# Fitting a minibinder to a PemK/MazF family toxin

The problem at this site was to cover greasy side chains while satisfying the charges and exposed backbone groups around them, since a polar group buried without a partner is costly. The target was a bacterial toxin of the PemK/MazF family, from a type II toxin-antitoxin system, and the binder was a 71-residue miniprotein. The structures and binding effects described here may be plausible, but all were computed and none measured.

Target sequence: MLRKTKRKIVLAPFPFDDLSSDKIRPALRLTRIIGTHRQTVLAYITSKVPPSPLTSDLILDSSHPDFALTGLKITSTLRIHLLYTIANDHILRELGELPPAFDAEVDERLRSLFELAS

Starting binder: MEERYETDNAVAIARIERSGGKVRITVDAVSKRTGEKVRGSTVLNEADFTEGMIRQQAMALAFLLMDKYEN

Predicted starting complex, target first:
């Protein structure tokens, strides 16, 4: 049930501080649809691989056997420290899903980033 | 600075504190159903994040924690 909406890779607008940006980006959905305003949390995905990745970066390598599940075209970086919340109906479409092999790596990076008590 | 977020099942309070070029975001969430509490926090380099991005991070952490209490 939780994977029906979580761990999907979607195409959505990425808000910037200028608020005039309407750049459309891939993103990983991290939550269910939440609350009366029907919002969800996304993590930013870029097609750039940073030369010095942060510990919160996860490389989605196109050579991975399950990479095709993502719907992405090329090796990309999931930047787990770049989160944002949007209304679910602003999501343009689903591209695919996070391969299940990456679930633990995402969970570990979220846990480490946020110093969460498990 | 504090922001309050609420769903049918949970409440979260996010605090944003700036010091020495760093931004600390702390969020406490409480289940309305059980009273269970969870805290999350993170530290960002202020030079890497705009004010709008910092506020988005705080809101996102709040919803991530409250998602634990959704049915």
């Amino acid at each position: 049930m939780l994977r029906k909406t979580k761990r999907k890779i979607v195409l959505a607008p990425f808000p910037f501080d200028d608020l005039s940006s309407d750049k459309i980006r891939p993103a990983l959905r991290l939550t269910r649809i939440i609350g009366t305003h029907r919002q969800t949390v996304l993590a930013y995905i870029t097609s750039k691989v940073p030369p010095s990745p942060l510990t919160s970066d996860l490389i989605l390598d196109s050579s991975h056997p399950d990479f095709a599940l993502t719907g992405l075209k090329i090796t990309s970086t999931l930047r787990i420290h770049l989160l944002y919340t949007i209304a679910n109906d602003h999501i343009l479409r689903e591209l695919g899903e996070l391969p299940p092999a990456f679930d633990a790596e995402v969970d570990e990076r979220l846990r480490s980033l946020f110093e969460l008590a498990s | 600075m504090e922001e309050r977020y609420e769903t049918d099942n949970a409440v979260a309070i996010a605090r944003i504190e700036r010091s020495g070029g760093k931004v600390r975001i702390t969020v406490d969430a409480v289940s309305k159903r059980t009273g269970e509490k969870v805290r999350g926090s993170t530290v960002l380099n202020e030079a890497d994040f705009t004010e709008g991005m910092i506020r988005q991070q705080a809101m996102a952490l709040a919803f991530l924690l409250m998602d634990k209490y959704e049915n």

The binder laid a strand beside the target's Phe114 and a helix across its Leu83, Thr85 and Ile34. Each variant was made from the incumbent, the best design up to that point, and compared with it.

## The strand and the middle of the helix

With threonine 42 to valine and glutamine 57 to arginine, predicted binding weakened sharply. The complex could not be modelled reliably. Thr42 had hydrogen-bonded to the target's backbone at Leu113, and Gln57 at His81 and Leu83. Valine lacks the hydroxyl and arginine is longer and charged, so either could have undone an anchor.

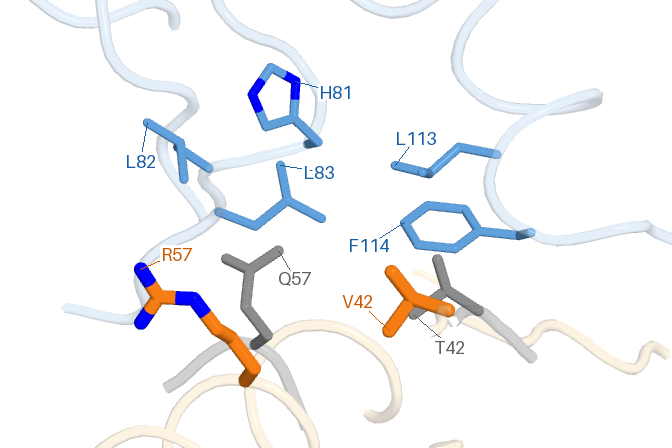
Glutamine 57 to arginine and threonine 42 to valine near the target's His81, Leu83 and Leu113, with old side chains gray, new ones orange and target residues blue. Only one of the repeated predictions is pictured each time, with dashes for its possible hydrogen bonds; the discussion ignores those that don't recur across predictions.

The variant combining alanine 60 to proline, aspartate 67 to asparagine and glutamate 70 to leucine was expected to engage the target less well. Asn67 gave up the aspartate's salt bridge and hydrogen bonds to the target's Arg32, and Leu70 made no lasting contact. Pro60 added contact with the target's Val41, but proline tends to strain a helix, so the blame could not be assigned.

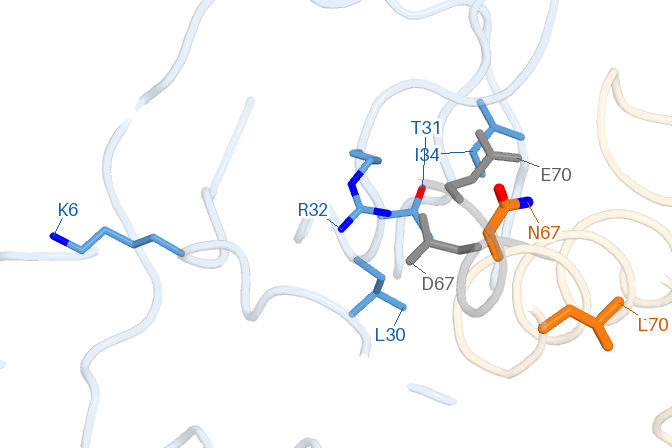
Aspartate 67 to asparagine and glutamate 70 to leucine beside the target's Thr31, Arg32 and Ile34.

The alanine 60 to valine variant was predicted to bind less avidly than the incumbent. Like alanine, valine lay against the target's Leu83 and Tyr84, but the binder's Gln57 lost its bond to the target's His81. I inferred that the branched side chain crowded a close approach.

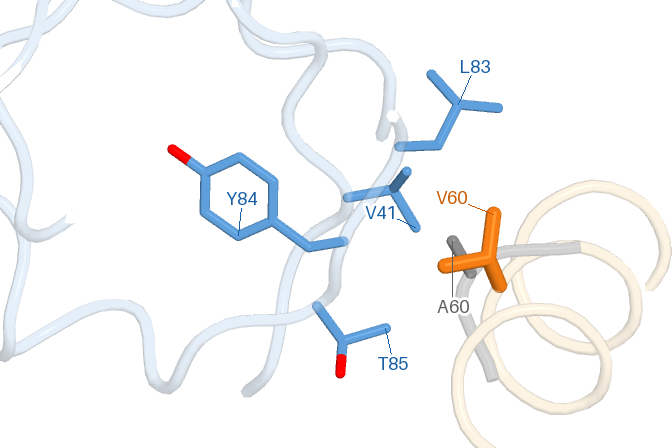
Alanine 60 to valine facing the target's Val41, Leu83, Tyr84 and Thr85.

## The loop and the helix flank

After valine 38 to arginine and phenylalanine 49 to tyrosine, predicted binding was better than the incumbent's, and both edits were kept. Phe49 had rested on the target's Leu82, whereas Tyr49 hydrogen-bonded to the backbone of its His81. Arg38, like the valine, made little contact. The new bond was a plausible cause, though not an isolated one.

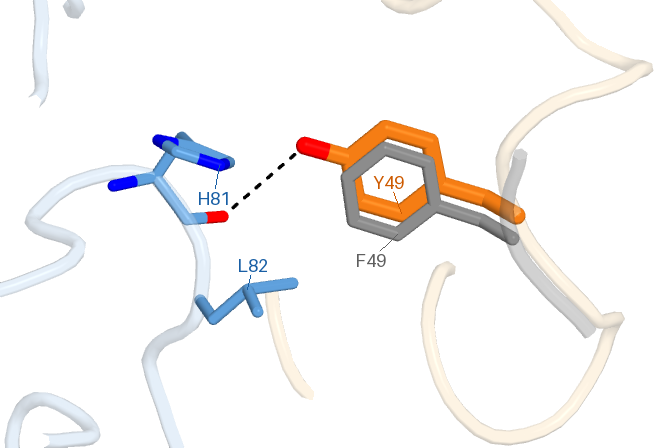
Phenylalanine 49 to tyrosine beside the target's His81 and Leu82.

Grafting phenylalanine 63 to tryptophan and asparagine 71 to glutamate onto the incumbent loosened its predicted grip. Trp63 kept the target's Ile34 and Val41 but lost its Gln39 and Thr85, suggesting that the larger ring fitted poorly. Position 71 only grazed the target before and after.

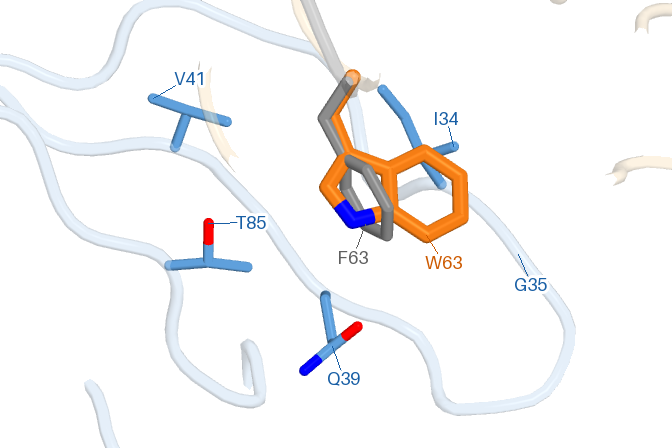
Phenylalanine 63 to tryptophan among the target's Ile34, Gln39, Val41 and Thr85.

With phenylalanine 63 to tyrosine and glutamate 70 to aspartate, modelled binding weakened. Tyr63 retained the ring's contacts and added a hydrogen bond to the target's Gln39, while Asp70 lost the backbone bond to its Arg32 and slipped from Ile34. These opposing changes did not clearly explain the result.

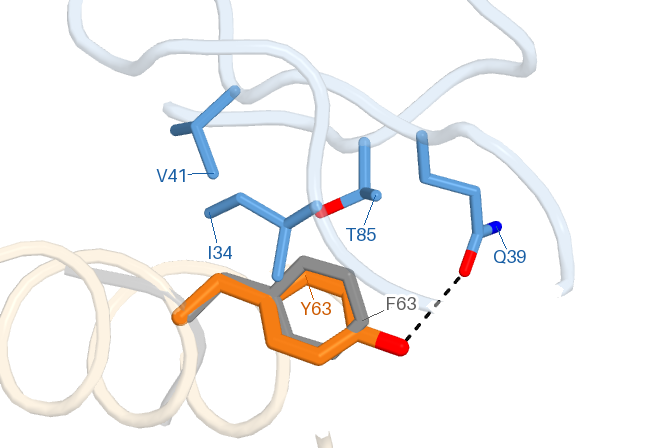
Phenylalanine 63 to tyrosine among the target's Ile34, Gln39, Val41 and Thr85.

## The two ends of the helix

The glutamine 56 to arginine variant was predicted to engage the target more strongly, and it became the incumbent. Glutamine had touched the target's Phe16 and Tyr84 and bonded to its Thr85 backbone. Arginine instead lay along the target's Pro15 and formed a salt bridge with Asp17, which also gained a hydrogen bond from the binder's Thr50. Pairing that carboxylate apparently outweighed the bonds lost, including the one from the binder's Tyr49.

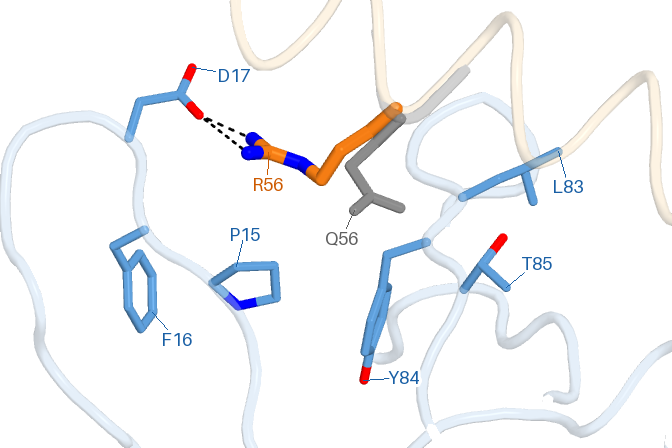
Glutamine 56 to arginine near the target's Pro15, Asp17, Tyr84 and Thr85.

The variant with methionine 59 to lysine, leucine 64 to tyrosine and lysine 68 to leucine was expected to bind far less avidly. Tyr64 left the target's Leu30 and Thr31 for Leu110, while keeping Phe114. Lys59 put a charge where methionine had covered the target's Thr85, and Leu68 hardly reached the target. I suspected the bulk at 64 or the charge at 59.

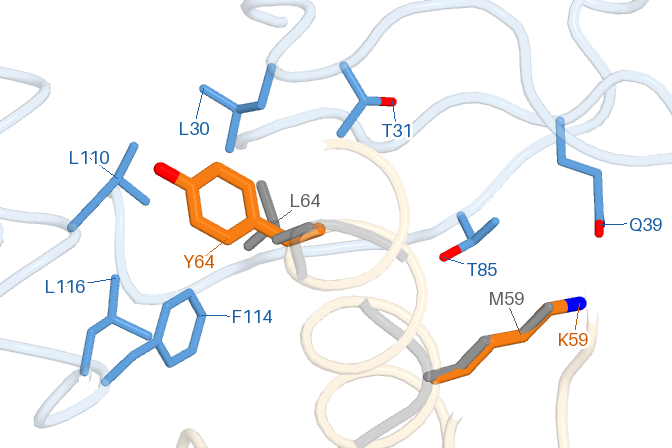
Leucine 64 to tyrosine and methionine 59 to lysine near the target's Leu30, Thr85, Leu110 and Phe114.

Predicted binding after methionine 53 to glutamine and lysine 68 to leucine surpassed the incumbent's, and both were carried forward. This time Leu68 settled against the target's Met1, Leu2 and Arg3, where lysine had merely brushed Arg32. Gln53 made a backbone hydrogen bond with the target's Asp17, which methionine had only skimmed. Either end of the helix could have supplied the gain.

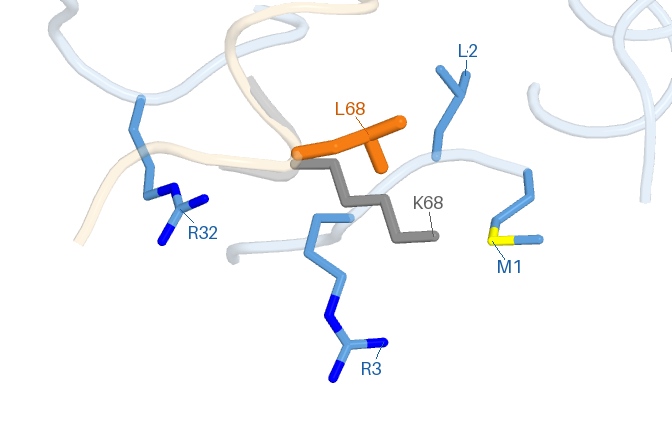
Lysine 68 to leucine near the target's Met1, Leu2, Arg3 and Arg32.

Grafting leucine 68 to methionine onto the incumbent slackened its modelled grip. Methionine kept only Met1 of the target's first residues, and the binder's Gln53 lost its bond to the target's Asp17. Leucine's compact, branched shape probably suited this patch better than a flexible chain.

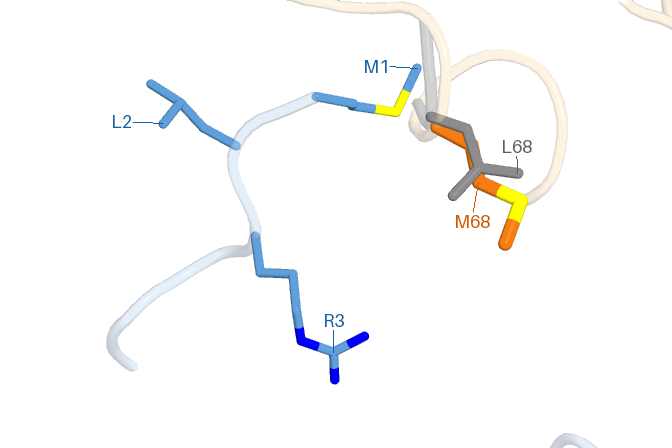
Leucine 68 to methionine beside the target's Met1, Leu2 and Arg3.

## The helix face

With arginine 56 to glutamine and leucine 61 to alanine, predicted binding fell steeply. Gln56 regained the target's Thr85 backbone, but the salt bridge to Asp17 vanished, along with the bonds to it from the binder's Thr50 and Gln53. Ala61 still touched the target's Phe114, presumably covering less of the ring.

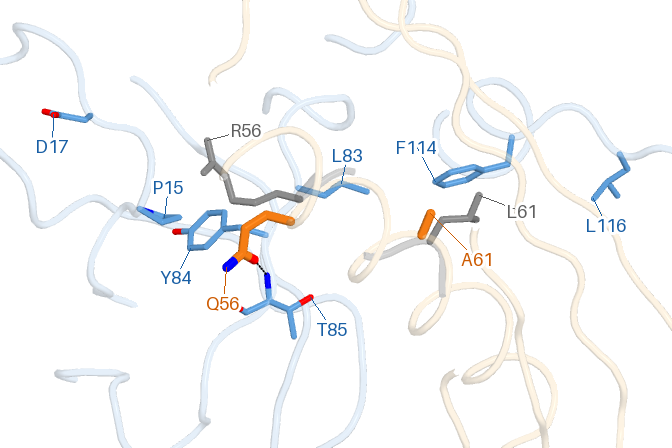
Arginine 56 to glutamine and leucine 61 to alanine near the target's Asp17, Thr85 and Phe114.

In the variant with glutamine 57 to tryptophan and leucine 61 to methionine, computed engagement faded a great deal. Trp57 kept the bond to the target's His81 backbone and reached Leu113, but lacked the bond to Leu83. Met61 stayed on the target's Phe114. A bulky indole seemed a poor substitute for an amide that can both donate and accept hydrogen bonds, though methionine may have shared the cost.

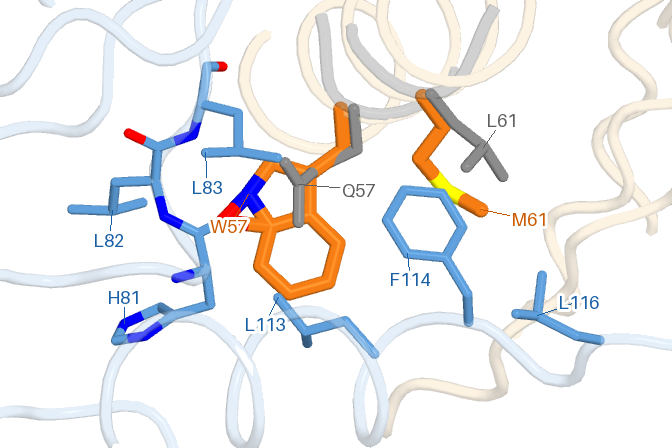
Glutamine 57 to tryptophan and leucine 61 to methionine near the target's His81, Leu83, Leu113 and Phe114.

The variant with arginine 38 to glutamine, alanine 60 to glycine and glutamate 70 to tyrosine was predicted to bind more avidly, and it replaced the incumbent. Gly60 only grazed the target's Leu83, which alanine had rested on. Neither Gln38 nor Tyr70 held a contact, so Glu70's bond to the target's Arg32 was gone. Elsewhere, the binder's Leu68 gained a backbone bond to the target's Lys4. Glycine may have let the helix reseat, but the contacts singled out no edit.

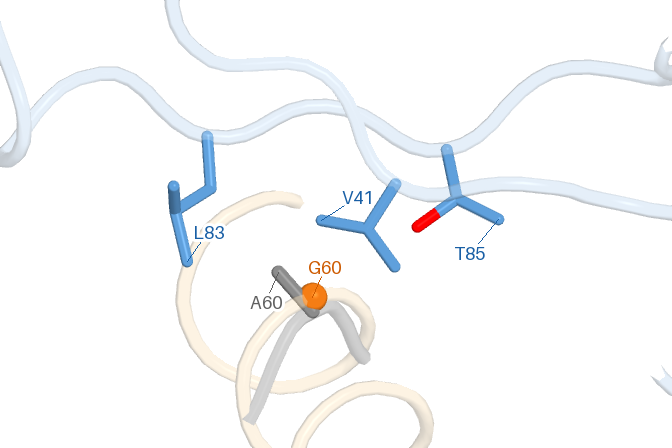
Alanine 60 to glycine facing the target's Val41, Leu83 and Thr85.

Predicted binding after glycine 52 to alanine, arginine 56 to glutamine and leucine 61 to alanine was worse than the incumbent's. Position 52 remained peripheral, and Ala61 still met the target's Phe114. Gln56 again traded the target's Asp17 for its Thr85 backbone, and the binder's Thr50 lost its bond to Asp17, consistent with that charge pair mattering.

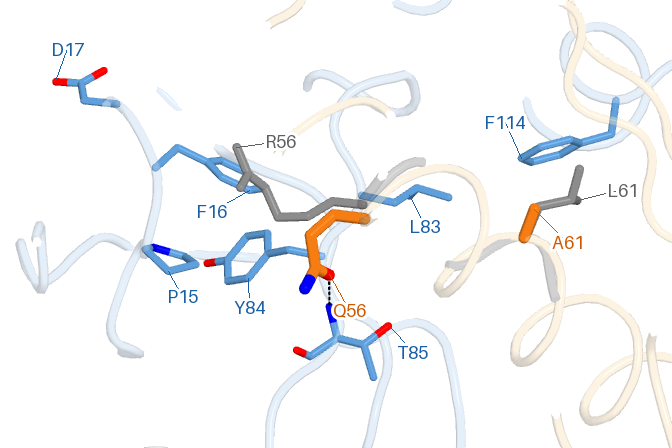
Arginine 56 to glutamine and leucine 61 to alanine near the target's Pro15, Asp17, Thr85 and Phe114.

## The rim and the hydrophobic patch

Grafting tyrosine 49 to phenylalanine and glutamine 53 to histidine onto the incumbent left its predicted grip about the same, and neither edit was kept. Phe49 touched the target's His81, as tyrosine had, and also Leu82, while His53 took over glutamine's contact with Leu82. The tyrosine's hydrogen bond was already absent, which may explain why its hydroxyl seemed dispensable.

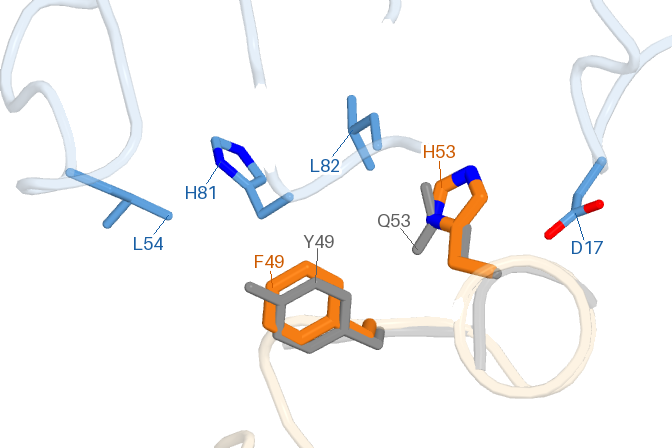
Glutamine 53 to histidine and tyrosine 49 to phenylalanine near the target's Asp17, His81 and Leu82.

With leucine 64 to asparagine, predicted binding dropped sharply, and no dependable complex emerged. Leucine had lain against the target's Phe114. An amide there would probably sit among hydrophobic side chains with its hydrogen bonding unsatisfied.

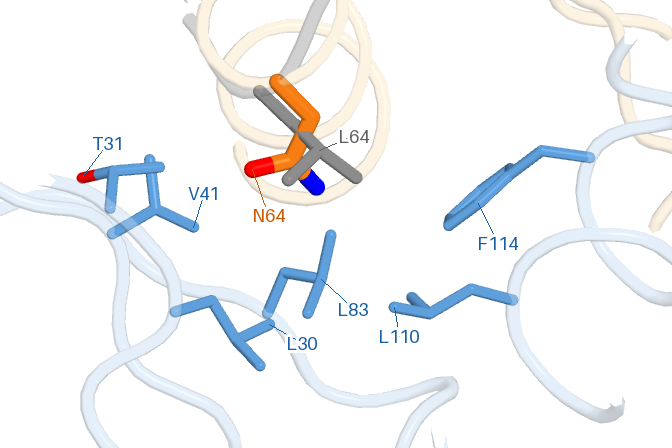
Leucine 64 to asparagine, laid onto the earlier design's pose, near the target's Leu30, Val41, Leu83 and Phe114.

## What the target wants

The best design carried Gln38, Tyr49, Gln53, Arg56, Gly60, Leu68 and Tyr70. It was predicted to bind far better than the start, with a confidently modelled interface.

Final binder: MEERYETDNAVAIARIERSGGKVRITVDAVSKRTGEKQRGSTVLNEADYTEGQIRRQAMGLAFLLMDLYYN

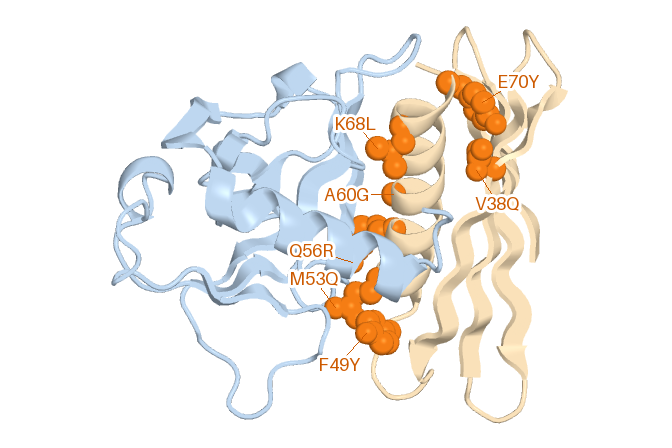
The final complex, with the target pale blue, the binder pale orange and side chains that differ from the start as orange spheres.

Single edits gave the clearest evidence. The predictions favored arginine at binder position 56 for the target's Asp17, leucine at 64 against its Phe114, leucine at 68 against its N-terminus, and a small residue at 60.

Combined edits suggested keeping the binder's Thr42 and Gln57 for the target's exposed backbone, Asp67 for its Arg32, Met59 for its Thr85, Leu61 for its Phe114 and Phe63 for its Ile34. The binder's Ser41, never varied, paired with the target's Phe114 backbone. Positions 49 and 53 seemed more permissive.

The predictions argued against bulk at binder positions 57, 60 and 63, a polar or oversized side chain at 64, and giving up either salt bridge.